# Fitting a nanobody to a DUF1579 protein, one mutant at a time

A surface that mixes aromatic rings with charged side chains asks two things of a binder: cover the greasy patches, and leave the nearby charges with partners or water. This site on a DUF1579 domain-containing protein posed that problem for a 116-residue nanobody. All structures and binding changes below were computed, not measured.

Target sequence: MADWLEHLVGEWTCDADSIPSDPQGQTTGTETVERRGKWVVIESDDHARFQLVFNPQTGRVLGDFLNWHHPGLWIYDGAPDGDRLVLDNRGPRMDGGEGETDYQDIWTISSADERTTIGRFRDDSGEWRDFNVTRYRRKV

Starting nanobody: QLQLVESGGGLVQAGGSLRLSCTASGSRGVMGWFRQGPGKEREFVAVILLADRKPYYVDSVKGRFTISRDNAKNTLYLQMNSLKSEDTAVYYCAALSAWRPIYEYWGKGTRVTVSS

Folding the sequences together gives this model.
């Protein structure tokens, strides 16, 4: 099976928080994605880095995320499912309360030149709630 | 990039009401209100998800405060009823970073003073 992560390699423009909003106020940016050995490394301008690896022995994707302006390490573990990659993590509650909550990133390949990422969290009732979306378009 | 501007603060007597507004230059999936009282750390007040408008409140304001959002105007509101002296604070509008649970964008705040 082809490496799902290979689709990500290249350069992209992005519009964050696109689904719930008028695009006029969107955060725009760029990502550069490179293959480094078995890993795929994603640099989002000078703001953040994501790195991911697919393990064919387990069928799992592992990764981490760093925001250069915040002290934190987000660890992701998930699996491809068709045109989607579902990555699980845990992190701080949105209300600043004690403890952690479940989060997911859902990465969807729409075409050779388009993909999206949806972030969602599990609320106190156990329901998943979308809290952002990012649309990506491959650069020229 | 994202700019948040609060308004609507002022002086109000205990038991009174006040409505805060936050105008955003864009939308985010999660926006909310925090406050910082004199000599205190900034604390969560309320947040709302853009898509389903589900609100979350700190316990001390439940039943008294209502958060709402006009998605077409990119404007967040906080209706504050039955105000108490403990509600005296600078109120900040905040929005989450793209696809992470970190409030990255903050307004400069609007002052609310509740007098007895």
């Amino acid at each position: 099976m082809a490496d799902w992560l290979e689709h990500l390699v290249g350069e992209w423009t992005c519009d964050a928080d696109s689904i719930p909003s008028d695009p006029q106020g969107q955060t725009t940016g760029t990502e550069t994605v490179e293959r480094r050995g078995k890993w795929v490394v994603i640099e989002s301008d000078d703001h953040a880095r994501f790195q991911l690896v697919f393990n064919p022995q387990t069928g799992r994707v592992l990764g981490d995320f760093l925001n250069w302006h915040h002290p934190g390490l987000w660890i992701y573990d998930g699996a491809p499912d068709g045109d989607r990659l579902v990555l699980d993590n845990r992190g701080p509650r949105m209300d600043g309360g004690e403890g952690e909550t479940d989060y997911q990133d859902i990465w969807t390949i729409s075409s050779a030149d388009e993909r999206t990422t949806i972030g969602r969290f599990r609320d106190d009732s156990g329901e998943w709630r979308d809290f952002n979306v990012t649309r990506y378009r491959r650069k020229v | 990039q994202l700019q948040l501007v609060e308004s609507g603060g002022g002086l109000v007597q205990a038991g009174g009401s006040l409505r805060l507004s936050c105008t955003a230059s864009g939308s985010r999936g999660v926006m909310g209100w925090f406050r910082q009282g004199p000599g205190k750390e900034r604390e969560f007040v309320a947040v709302i998800l853009l898509a389903d408008r589900k609100p979350y409140y700190v316990d001390s304001v439940k039943g008294r405060f209502t958060i709402s959002r006009d998605n077409a105007k990119n404007t967040l509101y906080l209706q504050m009823n039955s105000l108490k002296s403990e509600d005296t604070a600078v109120y900040y509008c905040a929005a989450l970073s793209a696809w992470r649970p970190i409030y990255e964008y903050w307004g400069k705040g609007t002052r609310v003073t509740v007098s007895s």

A script chose the edits, making each mutant from the running best. Numbering is sequential along each chain and follows no antibody scheme.

## A to G at position 98

Changing A to G at position 98 left predicted affinity about the same. The alanine had only grazed target A16, N132 and T134, and in a shifted pose glycine grazed just N132. The methyl group apparently contributed little, and the starting design stayed.

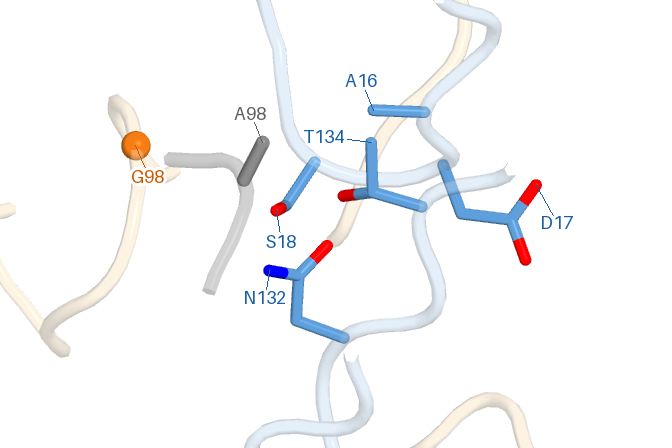
A to G at position 98 near target A16, N132 and T134, with the old side chain gray, the new orange and target residues blue. Throughout, dashed lines are the polar contacts of just the one model drawn; a bond that most other predictions lack is treated as absent in the text.

## E to F at position 104

The mutant with E to F at position 104 was predicted to perform worse than the running best. Glutamate had hydrogen-bonded to target H47, which a phenylalanine side chain cannot do. That may explain the loss, but the mutant had no reliable pose to inspect.

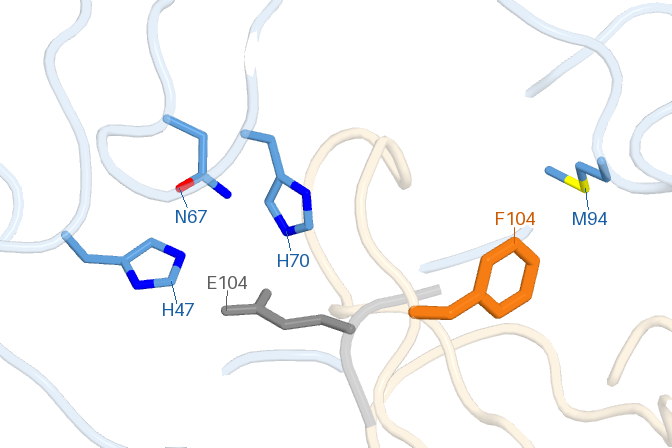
E to F at position 104, laid onto the earlier pose, with target H47, N67 and H70.

## Y to M at position 56

With Y to M at position 56, modelled affinity probably rose above the running best. Tyrosine had merely brushed target F121 and D123, whereas methionine packed against F121, perhaps because a flexible, nonpolar chain fitted that ring more easily. Nearby, binder K54 gained a backbone hydrogen bond to target R129. The edit was carried forward.

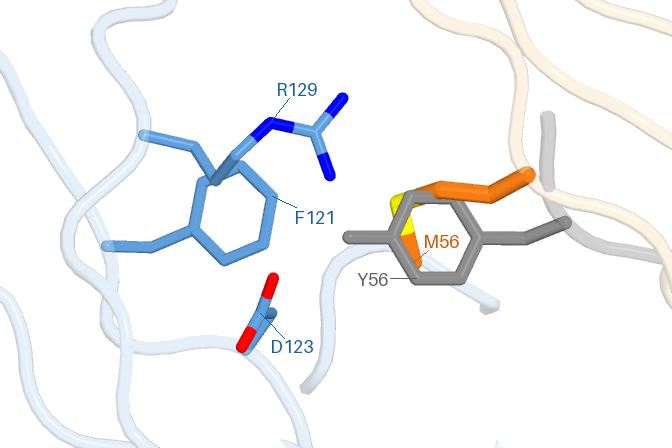
Y to M at position 56 with target F121, D123 and R129.

## R to P at position 100

In the predictions, R to P at position 100 appeared to boost binding. Arginine had looked well placed, lying against target F50, F65 and Y76, hydrogen-bonding to Y76 and forming a salt bridge with D105. The pose shifted, and proline met target H70 and W74 instead, while binder W99 gained contact with target W74 and a backbone hydrogen bond to N67. Proline restricts the backbone, so it may have favored a loop shape suited to these rings. The edit was kept.

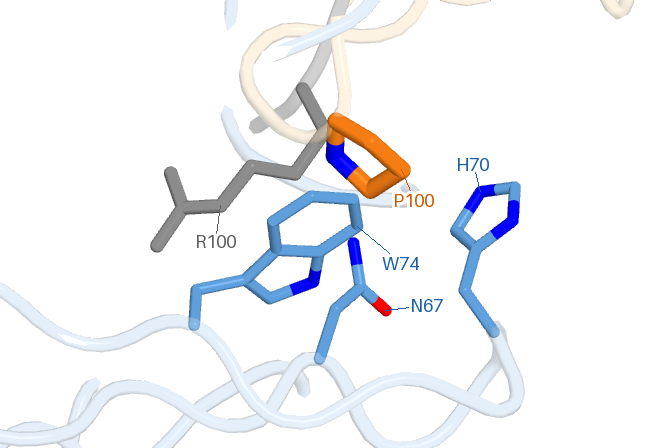
R to P at position 100 with target N67, H70 and W74, the old binder laid onto the new pose.

## A to I at 51, S to R at 97, A to G at 98

Together, A to I at position 51, S to R at position 97 and A to G at position 98 increased predicted affinity. In a shifted pose, the larger isoleucine kept alanine's contact with target D130 and traded F131 for N132 and V133. Arginine hydrogen-bonded to target T27, where serine had lacked a steady partner, and glycine gave up contact with target P20. The added reach plausibly helped, though no single edit could be credited. All three were carried forward.

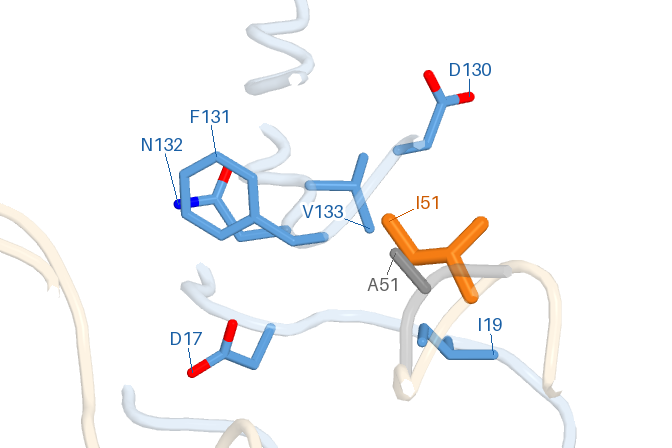
A to I at position 51 with target D130, F131, N132 and V133.

## R to T at 28, W to S at 99, Y to F at 103

The mutant combining R to T at position 28, W to S at position 99 and Y to F at position 103 was predicted to perform worse than the running best. Threonine lost the salt bridge to target D22, and phenylalanine touched target M94 without tyrosine's hydrogen bond to its backbone. Serine exchanged tryptophan's broad packing for contacts with target D105 and F131. Any of these, or the shifted pose, could have hurt.

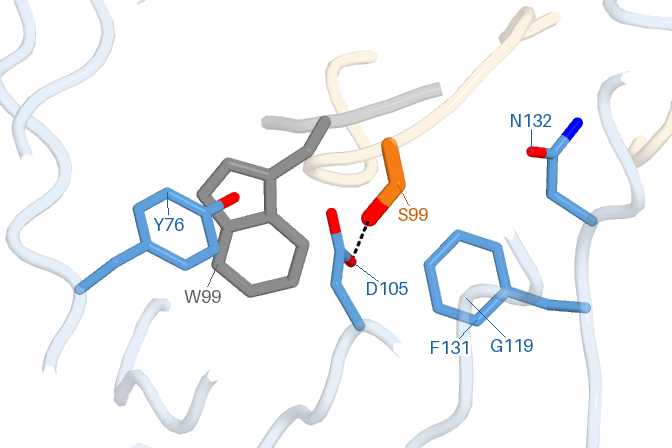
W to S at position 99 with target D105 and F131, the old binder laid onto the new pose.

## W to S at position 99

With W to S at position 99 alone, computed affinity probably sank far below the running best. Tryptophan had rested against target F65, W74, N89, R90, G91 and Y103, with a backbone hydrogen bond to N67. Serine hydrogen-bonded to target D105 and touched F131. A small polar group apparently could not replace a broad ring among aromatic neighbors.

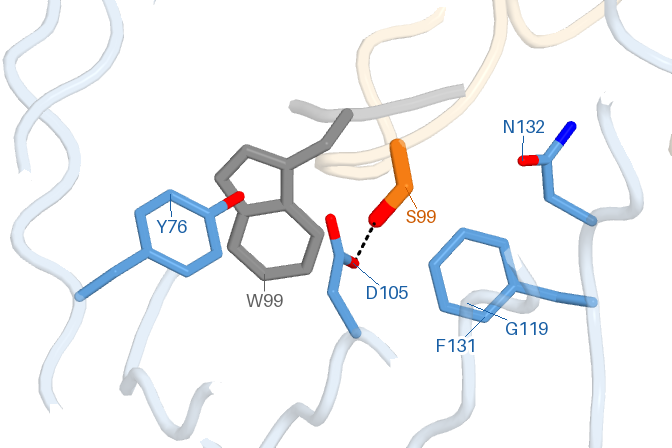
W to S at position 99 near target Y76, D105 and F131, the old binder laid onto the new pose.

## L to D at 49, M to L at 56, W to V at 99

As modelled, L to D at position 49, M to L at position 56 and W to V at position 99 appeared to compromise binding severely. The pose moved and aspartate formed a salt bridge with target R129, but positions 49 and 56 both stopped packing against target F121. Valine met target D105 and F131 in place of tryptophan's partners. The lost nonpolar contact probably outweighed the new charge pair.

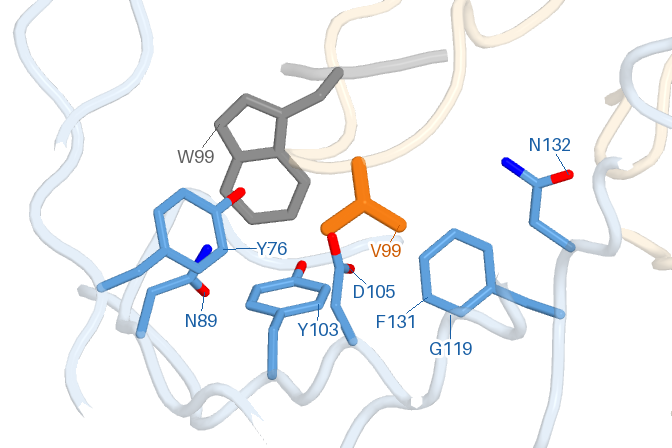
W to V at position 99 with target Y103, D105 and F131.

## K to R at 54, W to S at 99, E to M at 104

Changing K to R at position 54, W to S at position 99 and E to M at position 104 sharply decreased predicted affinity. Arginine added a salt bridge to target E127 but sat near the like charge of R129. Methionine traded a hydrogen bond to target H70 for packing against N67 and H69. Serine again lost tryptophan's contacts, which alone might have explained the drop.

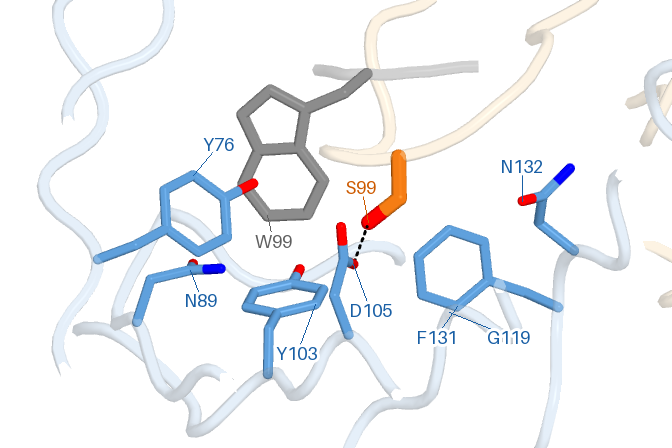
W to S at position 99 with target N89, D105 and F131.

## L to I at 49, K to N at 54, W to R at 99

The mutant with L to I at position 49, K to N at position 54 and W to R at position 99 was expected to perform worse than the running best. Isoleucine kept target F121 but exchanged M94 and R129 for F131, while asparagine preserved lysine's contacts with R129. Arginine reached target F50 and Y76 and paired with D105, yet even that long side chain did not cover tryptophan's patch.

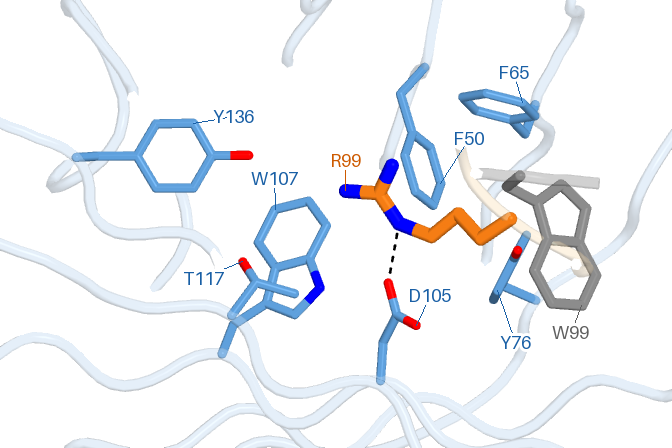
W to R at position 99 with target F50, Y76 and D105.

## K to W at position 54

After K to W at position 54, modelled affinity probably fell below the running best. Tryptophan still lay against target R129, but lysine's backbone hydrogen bond to it disappeared. Although aromatic rings often stack well on arginine, the bulk here may have displaced the backbone.

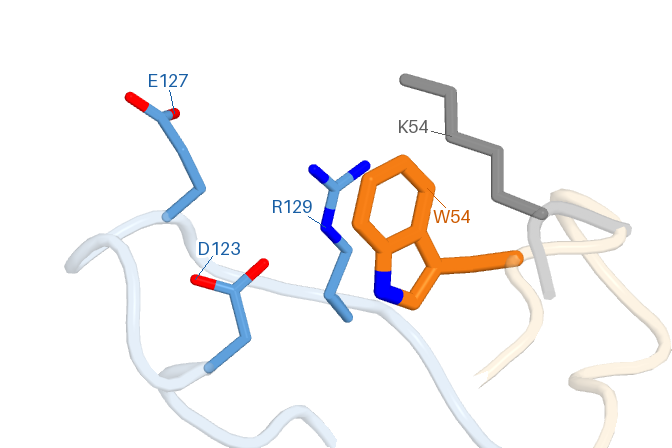
K to W at position 54 with target D123, E127 and R129.

## S to D at 27, D to N at 52, P to L at 101

In the predictions, S to D at position 27, D to N at position 52 and P to L at position 101 appeared to weaken binding greatly. Serine had touched target G25, aspartate had formed a salt bridge with R129, and proline had rested on target P92 and Y103. Neutral asparagine could not preserve that bridge, but without a trustworthy pose the cause remained unclear.

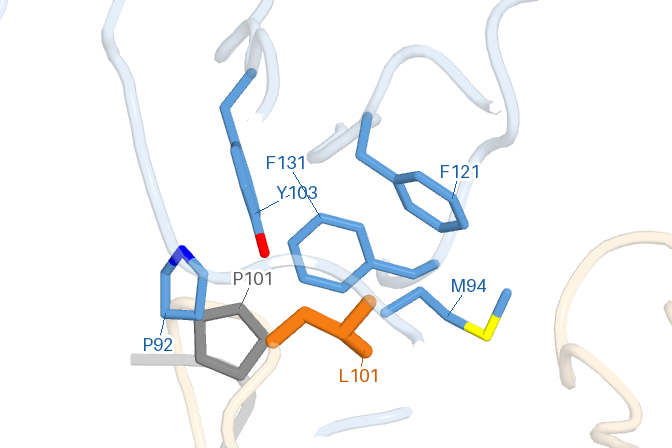
P to L at position 101 with target P92, M94 and Y103.

## P to Y at position 55

Changing P to Y at position 55 decreased predicted affinity. Proline had only skimmed target R129, and tyrosine found no steady partner. Next door, however, binder K54 lost its backbone hydrogen bond to R129 and came close to that residue's positive charge. The proline may have worked by positioning its neighbor.

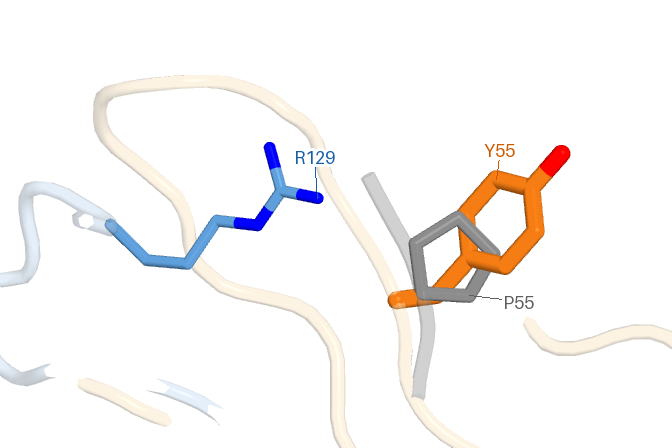
P to Y at position 55 with target R129.

## K to S at 54, W to S at 99, Y to F at 103

The mutant carrying K to S at position 54, W to S at position 99 and Y to F at position 103 was predicted to perform worse than the running best. In a shifted pose, binder S54 hydrogen-bonded to target R129 without lysine's packing, and S99 again turned to target D105 and F131. Phenylalanine lost the hydrogen bond to target M94. The contacts did not explain why this cost less than the position 99 edit alone.

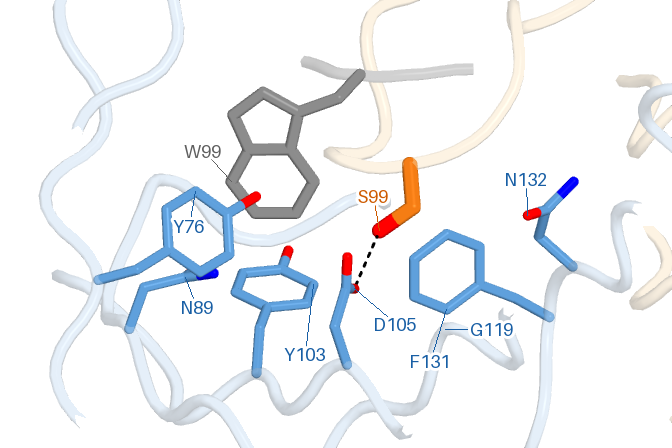
W to S at position 99 with target Y76, D105 and F131.

## R to N at 28, R to N at 97, P to A at 101

With R to N at position 28, R to N at position 97 and P to A at position 101, computed affinity probably sank far below the running best. The shorter, neutral asparagines lost the salt bridge to target D22 and the hydrogen bond to T27. Alanine kept target P92 but swapped Y103 for M94. As the pose shifted, binder W99 also lost its backbone bond to target N67, so several losses may have added up.

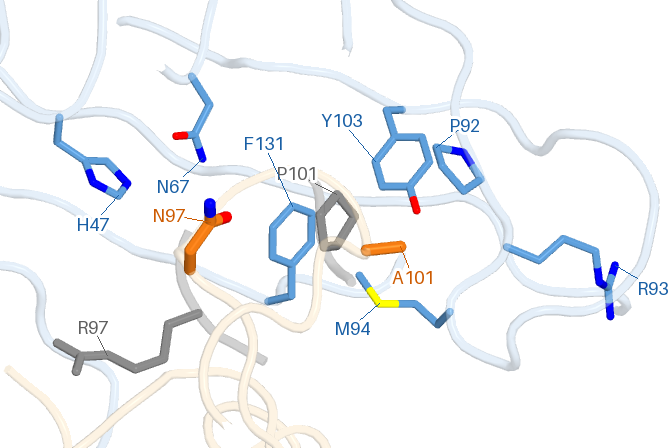
P to A at position 101 and R to N at position 97 with target H47, N67, P92 and M94.

## L to K at position 50

As modelled, L to K at position 50 appeared to compromise binding. Leucine had packed against target D17 and I19. Lysine gained a salt bridge with D17 but let go of I19, and binder R28 lost its bridge to target D22. Trading one charge pair for another seemingly left the lost nonpolar contact uncompensated.

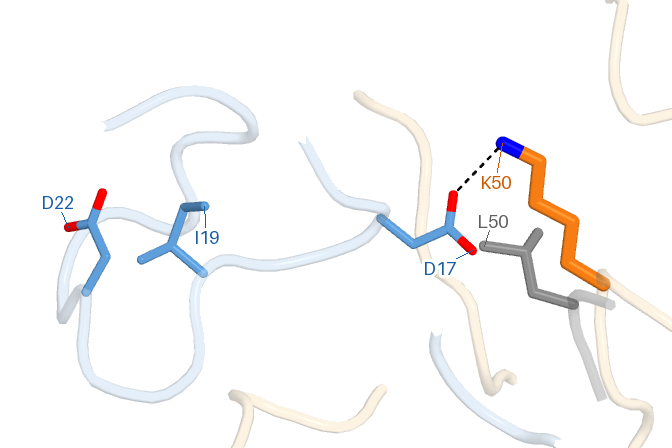
L to K at position 50 with target D17, I19 and D22.

## R to T at 28, K to R at 54, W to S at 99

Together, R to T at position 28, K to R at position 54 and W to S at position 99 decreased predicted affinity. The pose moved, and threonine touched target D17 instead of pairing with D22. Arginine again bridged to target E127 beside the like-charged R129. Serine contacted target D105, F131 and N132, probably a poor exchange for tryptophan's packing.

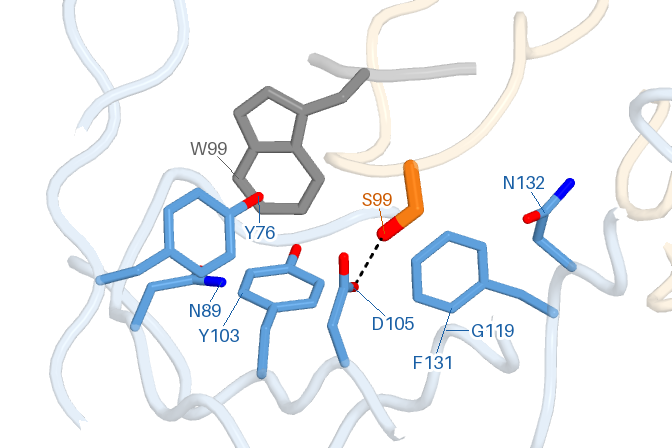
W to S at position 99 with target D105, F131 and N132.

## S to E at position 27

The mutant with S to E at position 27 was predicted to perform on par with the running best. Glutamate lost serine's contact with target G25 and found no lasting replacement, while binder R28 gained contact with target I19. The G25 contact was perhaps minor or offset, and the edit was not kept.

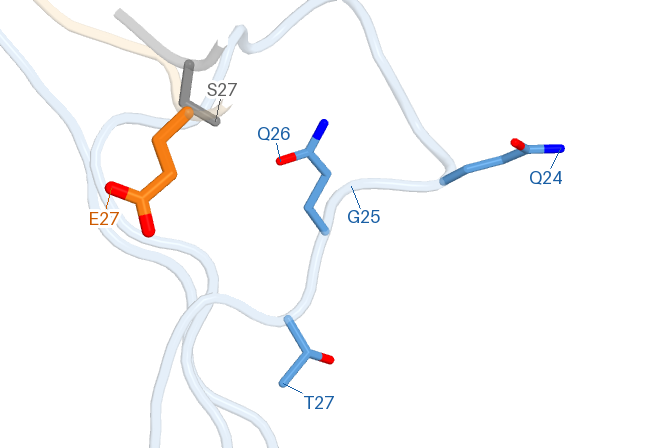
S to E at position 27 with target Q24, G25, Q26 and T27.

## What this target wants from a binder

The overall best design was the fifth mutant, predicted to bind far better than the start, with a confidently modelled interface. It carried A to I at position 51, Y to M at 56, S to R at 97, A to G at 98 and R to P at 100.

Final nanobody: QLQLVESGGGLVQAGGSLRLSCTASGSRGVMGWFRQGPGKEREFVAVILLIDRKPMYVDSVKGRFTISRDNAKNTLYLQMNSLKSEDTAVYYCAALRGWPPIYEYWGKGTRVTVSS

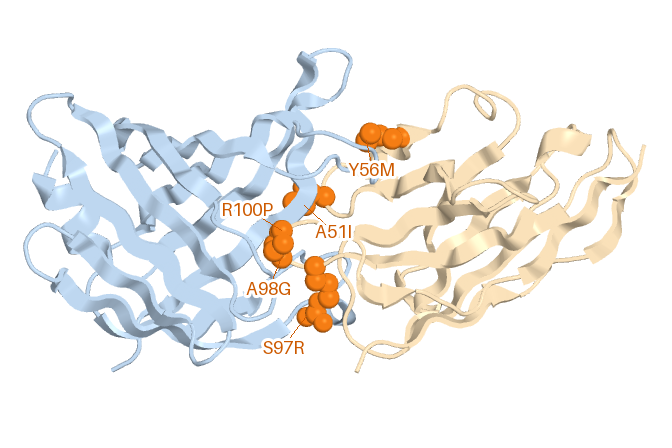
The final complex, with the target pale blue, the binder pale orange and side chains that differ from the start as orange spheres.

The predictions favored a large aromatic at binder position 99, against target F65, W74 and Y103, followed by a proline at 100 against target H70 and W74. They also favored nonpolar side chains elsewhere, notably binder M56 on target F121 and binder L50 on target I19. Binder L49, I51 and P101 added packing, though they were only edited in combinations.

Polar contacts completed the favored interface. Binder R28 and D52 paired with target D22 and R129, while binder K54, R97, Y103 and E104 hydrogen-bonded to target R129, T27, M94 and H70, respectively.

The predictions disfavored shrinking binder W99, placing bulky aromatics at 54, 55 or 104, and giving up nonpolar packing to gain a salt bridge.